The starting design is a nanobody directed at the osmotically inducible protein OsmC from a Bacteroidales bacterium, and it sits on that target through its CDR3 loop. Every structure and every change in binding described here comes from a computational model judging predicted interfaces, and none is measured.

The target sequence, which may be one domain of the protein, is: MEMKISYEGKKKVNAEFNGQIIPTDQPLQAGGDGTAPAPFTLFLASIGTCAGVSVKSFCDQHSISSENITISQEMNYNYKTRLIDRIELKVHLPLDFPEKYKSAIINAVNLCAVNEHLKNPPLIETVTAMDA

The starting nanobody sequence is: QVKLQQSGGGLVQPGGSLRLSCAASESISGINFMGWYRQAPGNQRELVATISSGGSTKYADSVKGRFTISRDNAKNTVYLQMNNLEPGDTAVYYCNLFLELIRRFYVEYWGQGTQVTVSS

This is the structural model for those sequences.
């Protein structure tokens, strides 16, 4: 399966997969038009949204409403390494959420696909090809 | 977390001068821009002036020749000298830090805002 990456002018870089376009851009101060998130923002968002899908699926499977559930994602930046070194996902539950499911919902989040690929990262290999 | 602490501002007559200051709570390294935006009631926040970590400046057309931005890297502080103030300069002025945290990933920090009022 293949995802196509292409340029749209200035700092815009698009990904296309399954007939859907995922736009990226840069802020005005960085020479972009500010029309879409930066690529690294998509990486960070994939962590939280994957957790959100896992929470939703868990709730659906147990006939629990997810309407009043939210997730916050806190990211700690290490200025010495210049890397994000801690990400906390906090699942905000309503007071009437069944106590017996609290630990199970955490486990469901931890098993999401994005988290699994961070624990077992793929080999990323870059090659060049010259096309006629 | 970086926090931006603003000072200066207040009430001044037309033709007068004010100096705004904004200090960052931590040393800022790498590629960054500091500066001010302003917002008058009922308007969108607009750029006033920016200065890069390398000293390059940019000004809104409405303030060119009247406002001067400068920075003191040792104090992590940026200054806006506002001369020949006009009633149209009345707004809340917000300090901004635009920082490249990770290569081609930028974050913004905002100060609390400082009121500038130009009236007779």

Residues are numbered sequentially along each chain, without an antibody numbering scheme. The binder's Phe98, Tyr106 and Glu108 meet a target loop that includes Pro27, Gln29 and Ala30, while its Arg104 makes a backbone hydrogen bond to Gln26 in the same loop. The binder's Phe105 rests on the target's helical residues Phe40, Thr41 and Leu44, and its Ile102 bridges Phe40 and the strand residues Tyr77 and Ile84. The binder's Glu100 and Leu101 make backbone hydrogen bonds to the target's Arg82 and Tyr77, respectively.

Each mutant is built on, and compared with, the best design so far, called the incumbent. Mutations always refer to the binder.

The first mutation is F98L, at a CDR3 phenylalanine that packs against the target's Pro27 and Gln29. It is predicted to boost binding, and this mutant becomes the incumbent. Leu98 keeps the same partners. Nearby, the binder's Phe33 in CDR1 comes into contact with Gln29, while its Glu108 loses a hydrogen bond to that residue. A smaller hydrophobic side chain may let the target loop settle more comfortably against the nanobody.

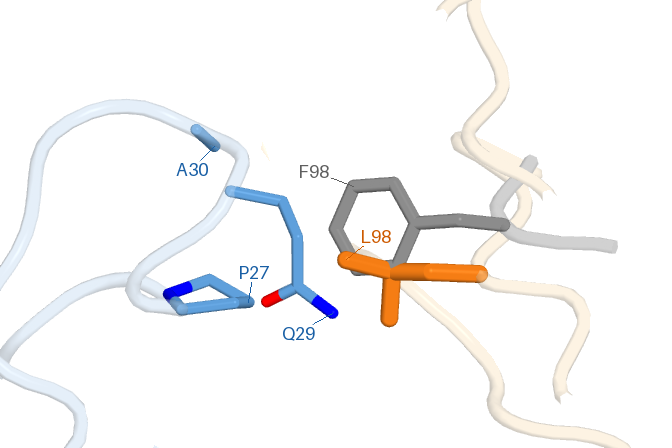
F98L beside the target's Pro27, Gln29 and Ala30, with the old side chain in gray, the new one in orange and target residues in blue. These views use one predicted model apiece and draw its polar contacts as dashes; the text goes by what most predictions agree on, which may be fewer bonds.

F105W changes the CDR3 ring that lies on the target's Phe40, Thr41 and Leu44. Predicted affinity increases, so the mutation is carried forward. Trp105 still packs on Phe40 and Leu44 and now forms a hydrogen bond with Thr41. Tryptophan offers a broad nonpolar face together with an NH donor, a combination that probably suits a greasy patch with a hydroxyl group in it.

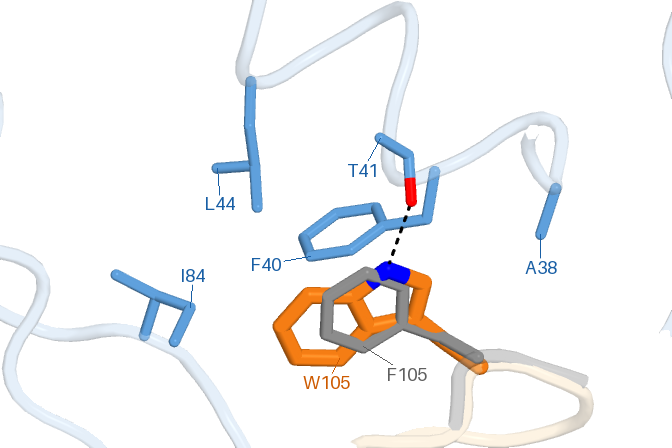
F105W with the target's Ala38, Phe40, Thr41, Leu44 and Ile84.

The next mutant combines F33L and Y106R. Phe33 touches the target's Gln29, and Tyr106 lies against its Pro27 and Ala30. The pair is expected to make a much weaker binder and is dropped. The model cannot place this mutant with confidence, so there are no new contacts to read. Removing aromatic rings from both positions may leave the target loop unsupported, but this result cannot divide the blame.

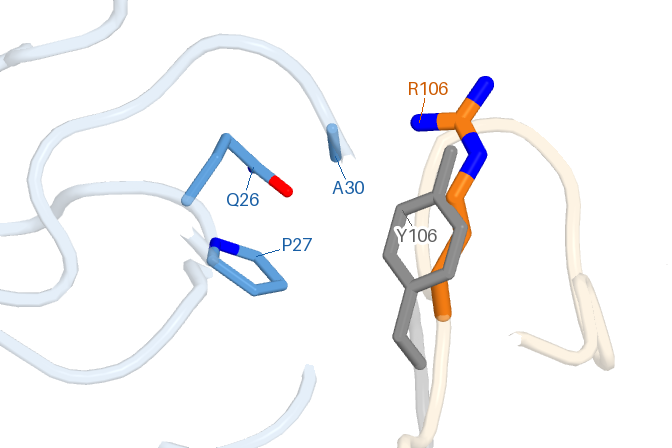
Y106R near the target's Gln26, Pro27 and Ala30.

S53D and K58L both fall in CDR2, where neither Ser53 nor Lys58 has a steady contact with the target. Together they are predicted to boost binding, and both join the incumbent. Asp53 remains out of steady contact, and Leu58 only grazes the target's Leu28. A nonpolar neighbor may suit Leu28 better than lysine does, and both mutations make the binder more negative. Still, the contacts explain little, and neither mutation can be credited alone.

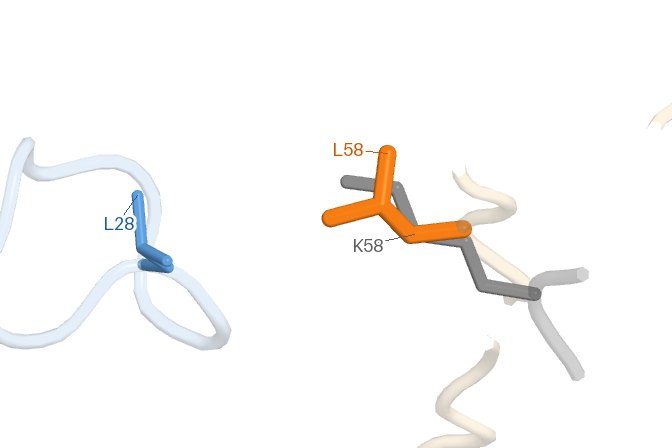
K58L alongside the target's Leu28.

L58F and L101T come next. Leu58 has its faint contact with the target's Leu28, while Leu101 in CDR3 packs on the target's Tyr77 and bonds to it through the backbone. Predicted affinity decreases, and the incumbent stays. Phe58 finds no steady partner, whereas Thr101 preserves both kinds of contact with Tyr77. The shorter, more polar threonine may cover the tyrosine ring less well, though the change at 58 could equally be responsible.

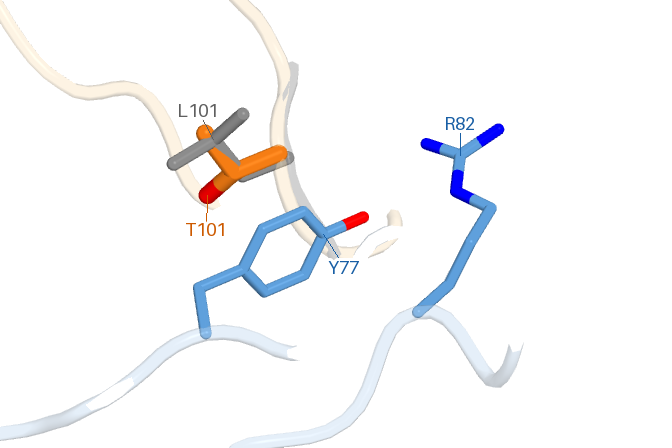
L101T with the target's Tyr77 and Arg82.

L98F returns the original residue to the spot where Leu98 meets the target's Pro27 and Gln29. This reversal is predicted to diminish binding sharply, so leucine is retained. Phe98 touches the same residues, and the identity of its partners therefore does not explain the loss. The preference for leucine now holds in two backgrounds, which suggests that the rigid ring fits this space poorly.

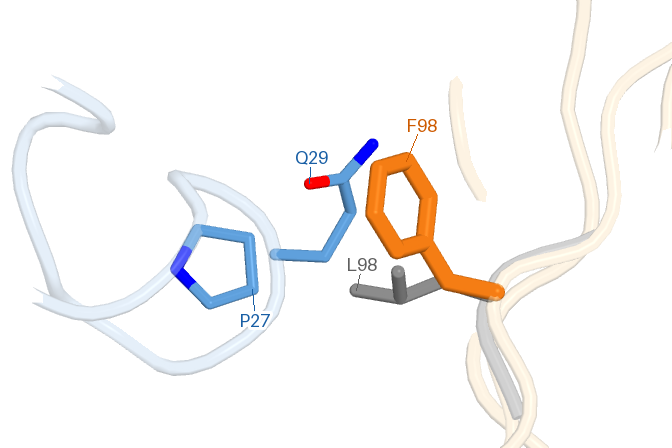
L98F against the target's Pro27 and Gln29.

Y106E replaces the tyrosine that rests on the target's Pro27 and Ala30. Predicted affinity decreases steeply, and the mutation is discarded. No reliable binding arrangement emerges, but this time the loss belongs to position 106 alone. Aromatic rings stack well on proline, whereas a carboxylate is costly to bury against nonpolar groups. That reasoning would also fit the earlier mutant with a charged arginine here.

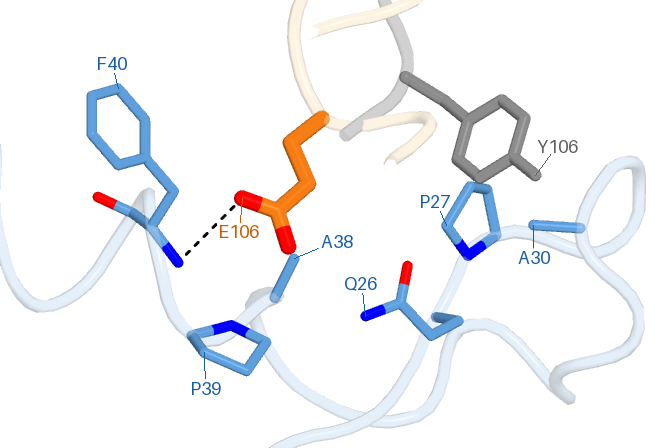
Y106E among the target's Gln26, Pro27, Ala30, Ala38, Pro39 and Phe40.

R104F alters the CDR3 residue that makes a backbone hydrogen bond to the target's Gln26. Predicted affinity is essentially unchanged, and the incumbent keeps its arginine. Phe104 makes the same bond. Since a charged side chain and an aromatic one serve about equally, this position probably contributes mainly through its main chain.

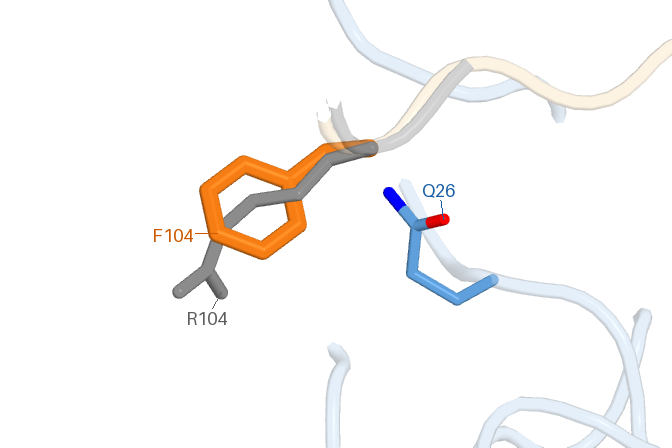
R104F next to the target's Gln26.

F33L is now made by itself, on an incumbent in which Phe33 covers both Gln29 and Ala30 of the target. The mutant is expected to be a far weaker binder and is set aside. Leu33 reaches Gln29 but not Ala30, and the binder's Thr50 in CDR2 also loses touch with Gln29. The flat ring seems to act as a shelf that holds the target loop in place for neighboring binder residues.

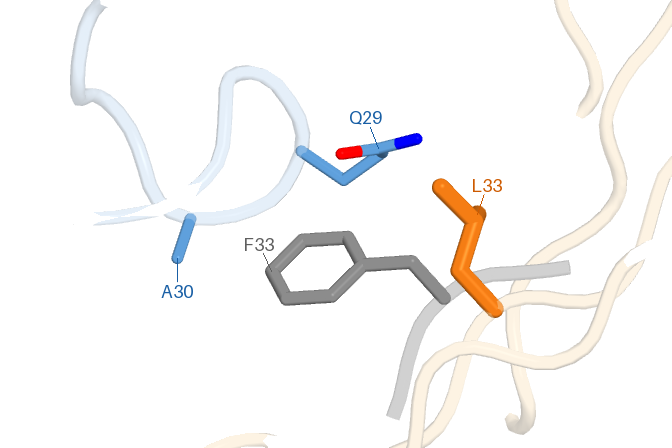
F33L with the target's Gln29 and Ala30.

Another mutant pairs F33M with L101V, changing the ring on the target's Gln29 and Ala30 and the leucine on its Tyr77. A large drop in binding is predicted, and neither mutation is kept. Met33 reaches both loop residues and Val101 retains the packing and backbone bond with Tyr77, yet the binder's Thr50 again parts from Gln29. A flexible chain may touch the same residues without supporting them as a ring does, although valine could share the cost.

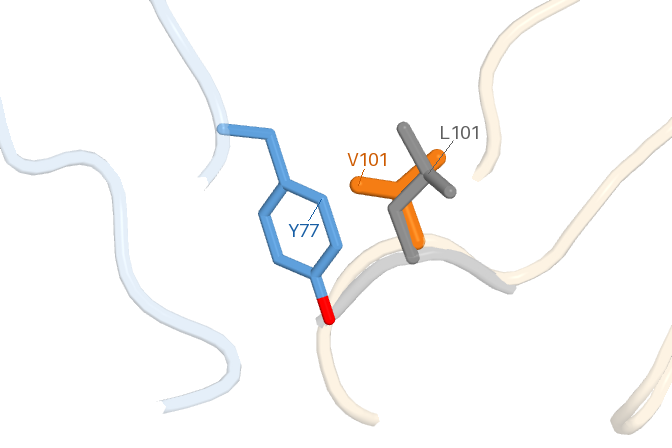
L101V beside the target's Tyr77.

F33L is then combined with L58Y. Phe33 lies on the target's Gln29 and Ala30, and Leu58 brushes its Leu28. The incumbent holds, because predicted affinity decreases greatly. As with F33L alone, position 33 loses Ala30 and the binder's Thr50 loses Gln29, while Tyr58 makes no lasting contact. The mutation at 33 is probably enough to account for the result, so little can be concluded about tyrosine at 58.

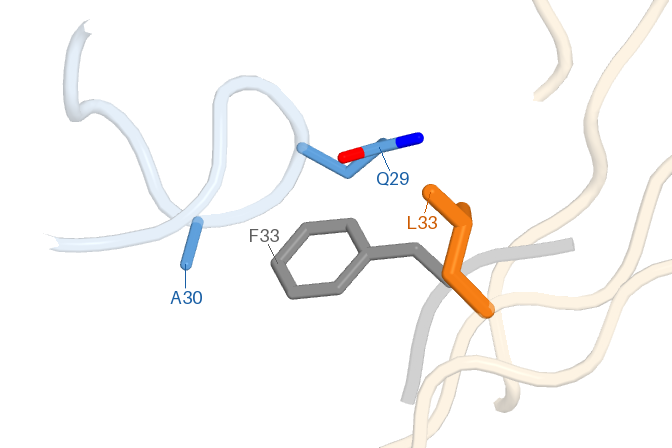
F33L near the target's Gln29 and Ala30.

E100N and Y106D change two CDR3 residues. In the incumbent, Glu100 only skims the target's Arg82, while Tyr106 packs on its Pro27 and Ala30. These mutations are predicted to diminish binding severely and are not adopted. The model again finds no trustworthy placement. Aspartate at 106 is the likelier cause, given what glutamate does there, and the effect of Asn100 remains unknown.

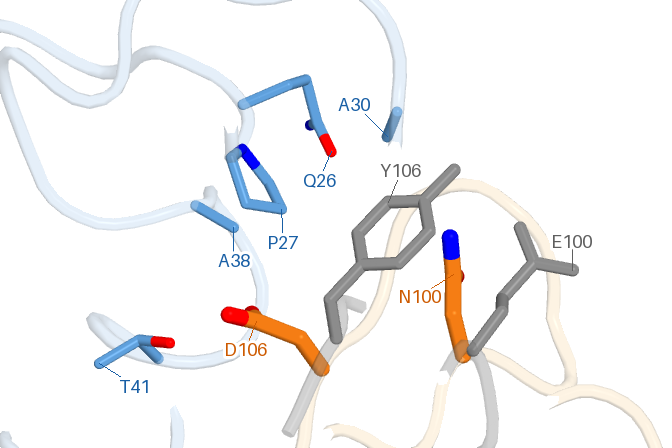
Y106D and E100N with the target's Gln26, Pro27, Ala30, Ala38 and Thr41.

I102S changes the CDR3 isoleucine that packs against the target's Phe40 and Tyr77. The result is expected to be a weaker binder, so Ile102 stays. Ser102 gives up that packing and hydrogen-bonds to the backbone of the target's Arg82. Elsewhere, the binder's Trp105 gains contact with the target's Ile84, and its Phe33 slips off Ala30. The new bond apparently does not repay the loss of hydrophobic contact with the aromatic rings.

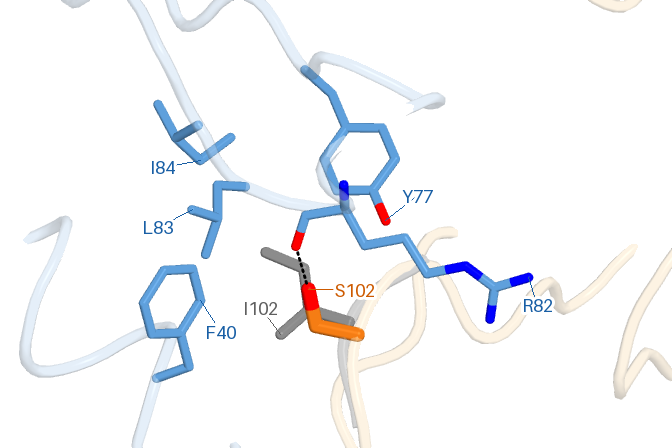
I102S among the target's Phe40, Tyr77, Arg82, Leu83 and Ile84.

W105F restores the starting residue where Trp105 packs on the target's Phe40 and Leu44 and bonds to its Thr41. Predicted affinity decreases, and tryptophan remains. Phe105 touches the same helical residues but has no donor for Thr41. This mirrors the forward mutation and supports the idea that tryptophan's hydrogen bond, its larger surface, or both are useful.

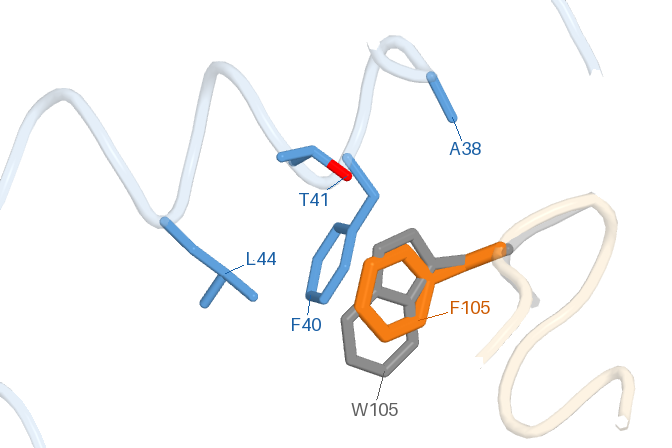
W105F with the target's Ala38, Phe40, Thr41 and Leu44.

F33L and L101V together replace the phenylalanine on the target's Gln29 and Ala30 and the leucine on its Tyr77. The model predicts a much weaker binder, and the incumbent is unchanged. The position of this mutant on the target is too uncertain for contacts to be assigned. F33L is already costly alone, so any added effect of valine cannot be separated out.

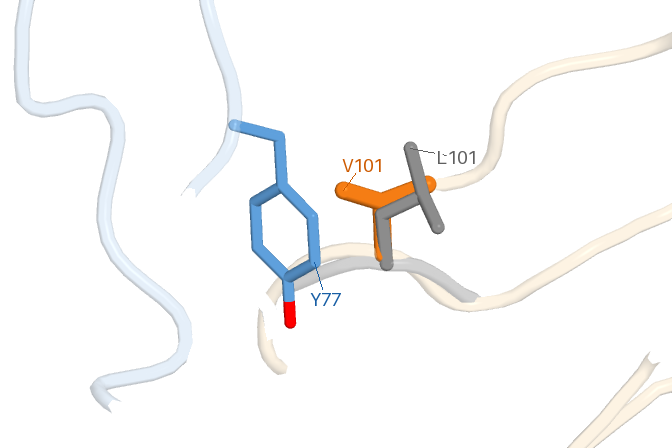
L101V near the target's Tyr77.

The best design overall carries S53D, K58L, F98L and F105W, and it is expected to be a much stronger binder than the start. Its predicted interface, held with moderate confidence, also includes a hydrogen bond from the binder's framework Tyr37 to the target's Gln29.

Its sequence is: QVKLQQSGGGLVQPGGSLRLSCAASESISGINFMGWYRQAPGNQRELVATISDGGSTLYADSVKGRFTISRDNAKNTVYLQMNNLEPGDTAVYYCNLLLELIRRWYVEYWGQGTQVTVSS

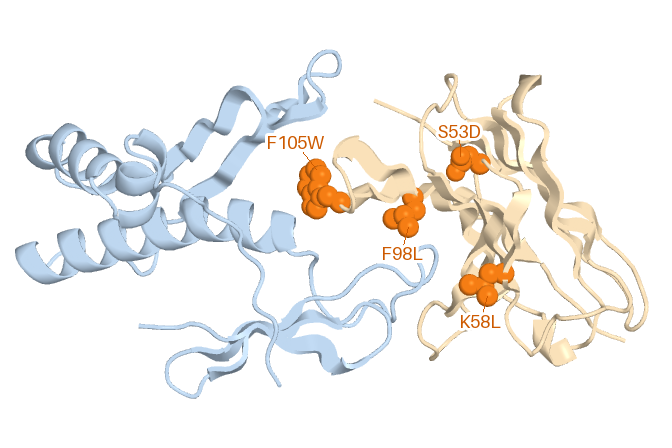
The whole final complex, with the target in pale blue, the binder in pale orange and the side chains that differ from the start as orange spheres.

For this target, the predictions favor a binder that cradles the loop from Pro27 to Ala30 with Phe33, Tyr106 and the more compact Leu98, supported by Tyr37 and Thr50. On the target's helical patch they favor Trp105, a large aromatic side chain that can also bond to Thr41. They favor a hydrophobic residue such as Ile102 against the target's Phe40 and Tyr77. Leu101 is the cautious choice beside Tyr77, although its replacements are never tested alone. Binder position 104 appears to need its backbone bond more than a particular side chain, and Asp53 and Leu58 are supported only as a pair. The changes the predictions warn against are losing the ring at 33, putting a charge in place of Tyr106, returning to phenylalanine at 98 or 105, and trading the packing at 102 for a small polar side chain.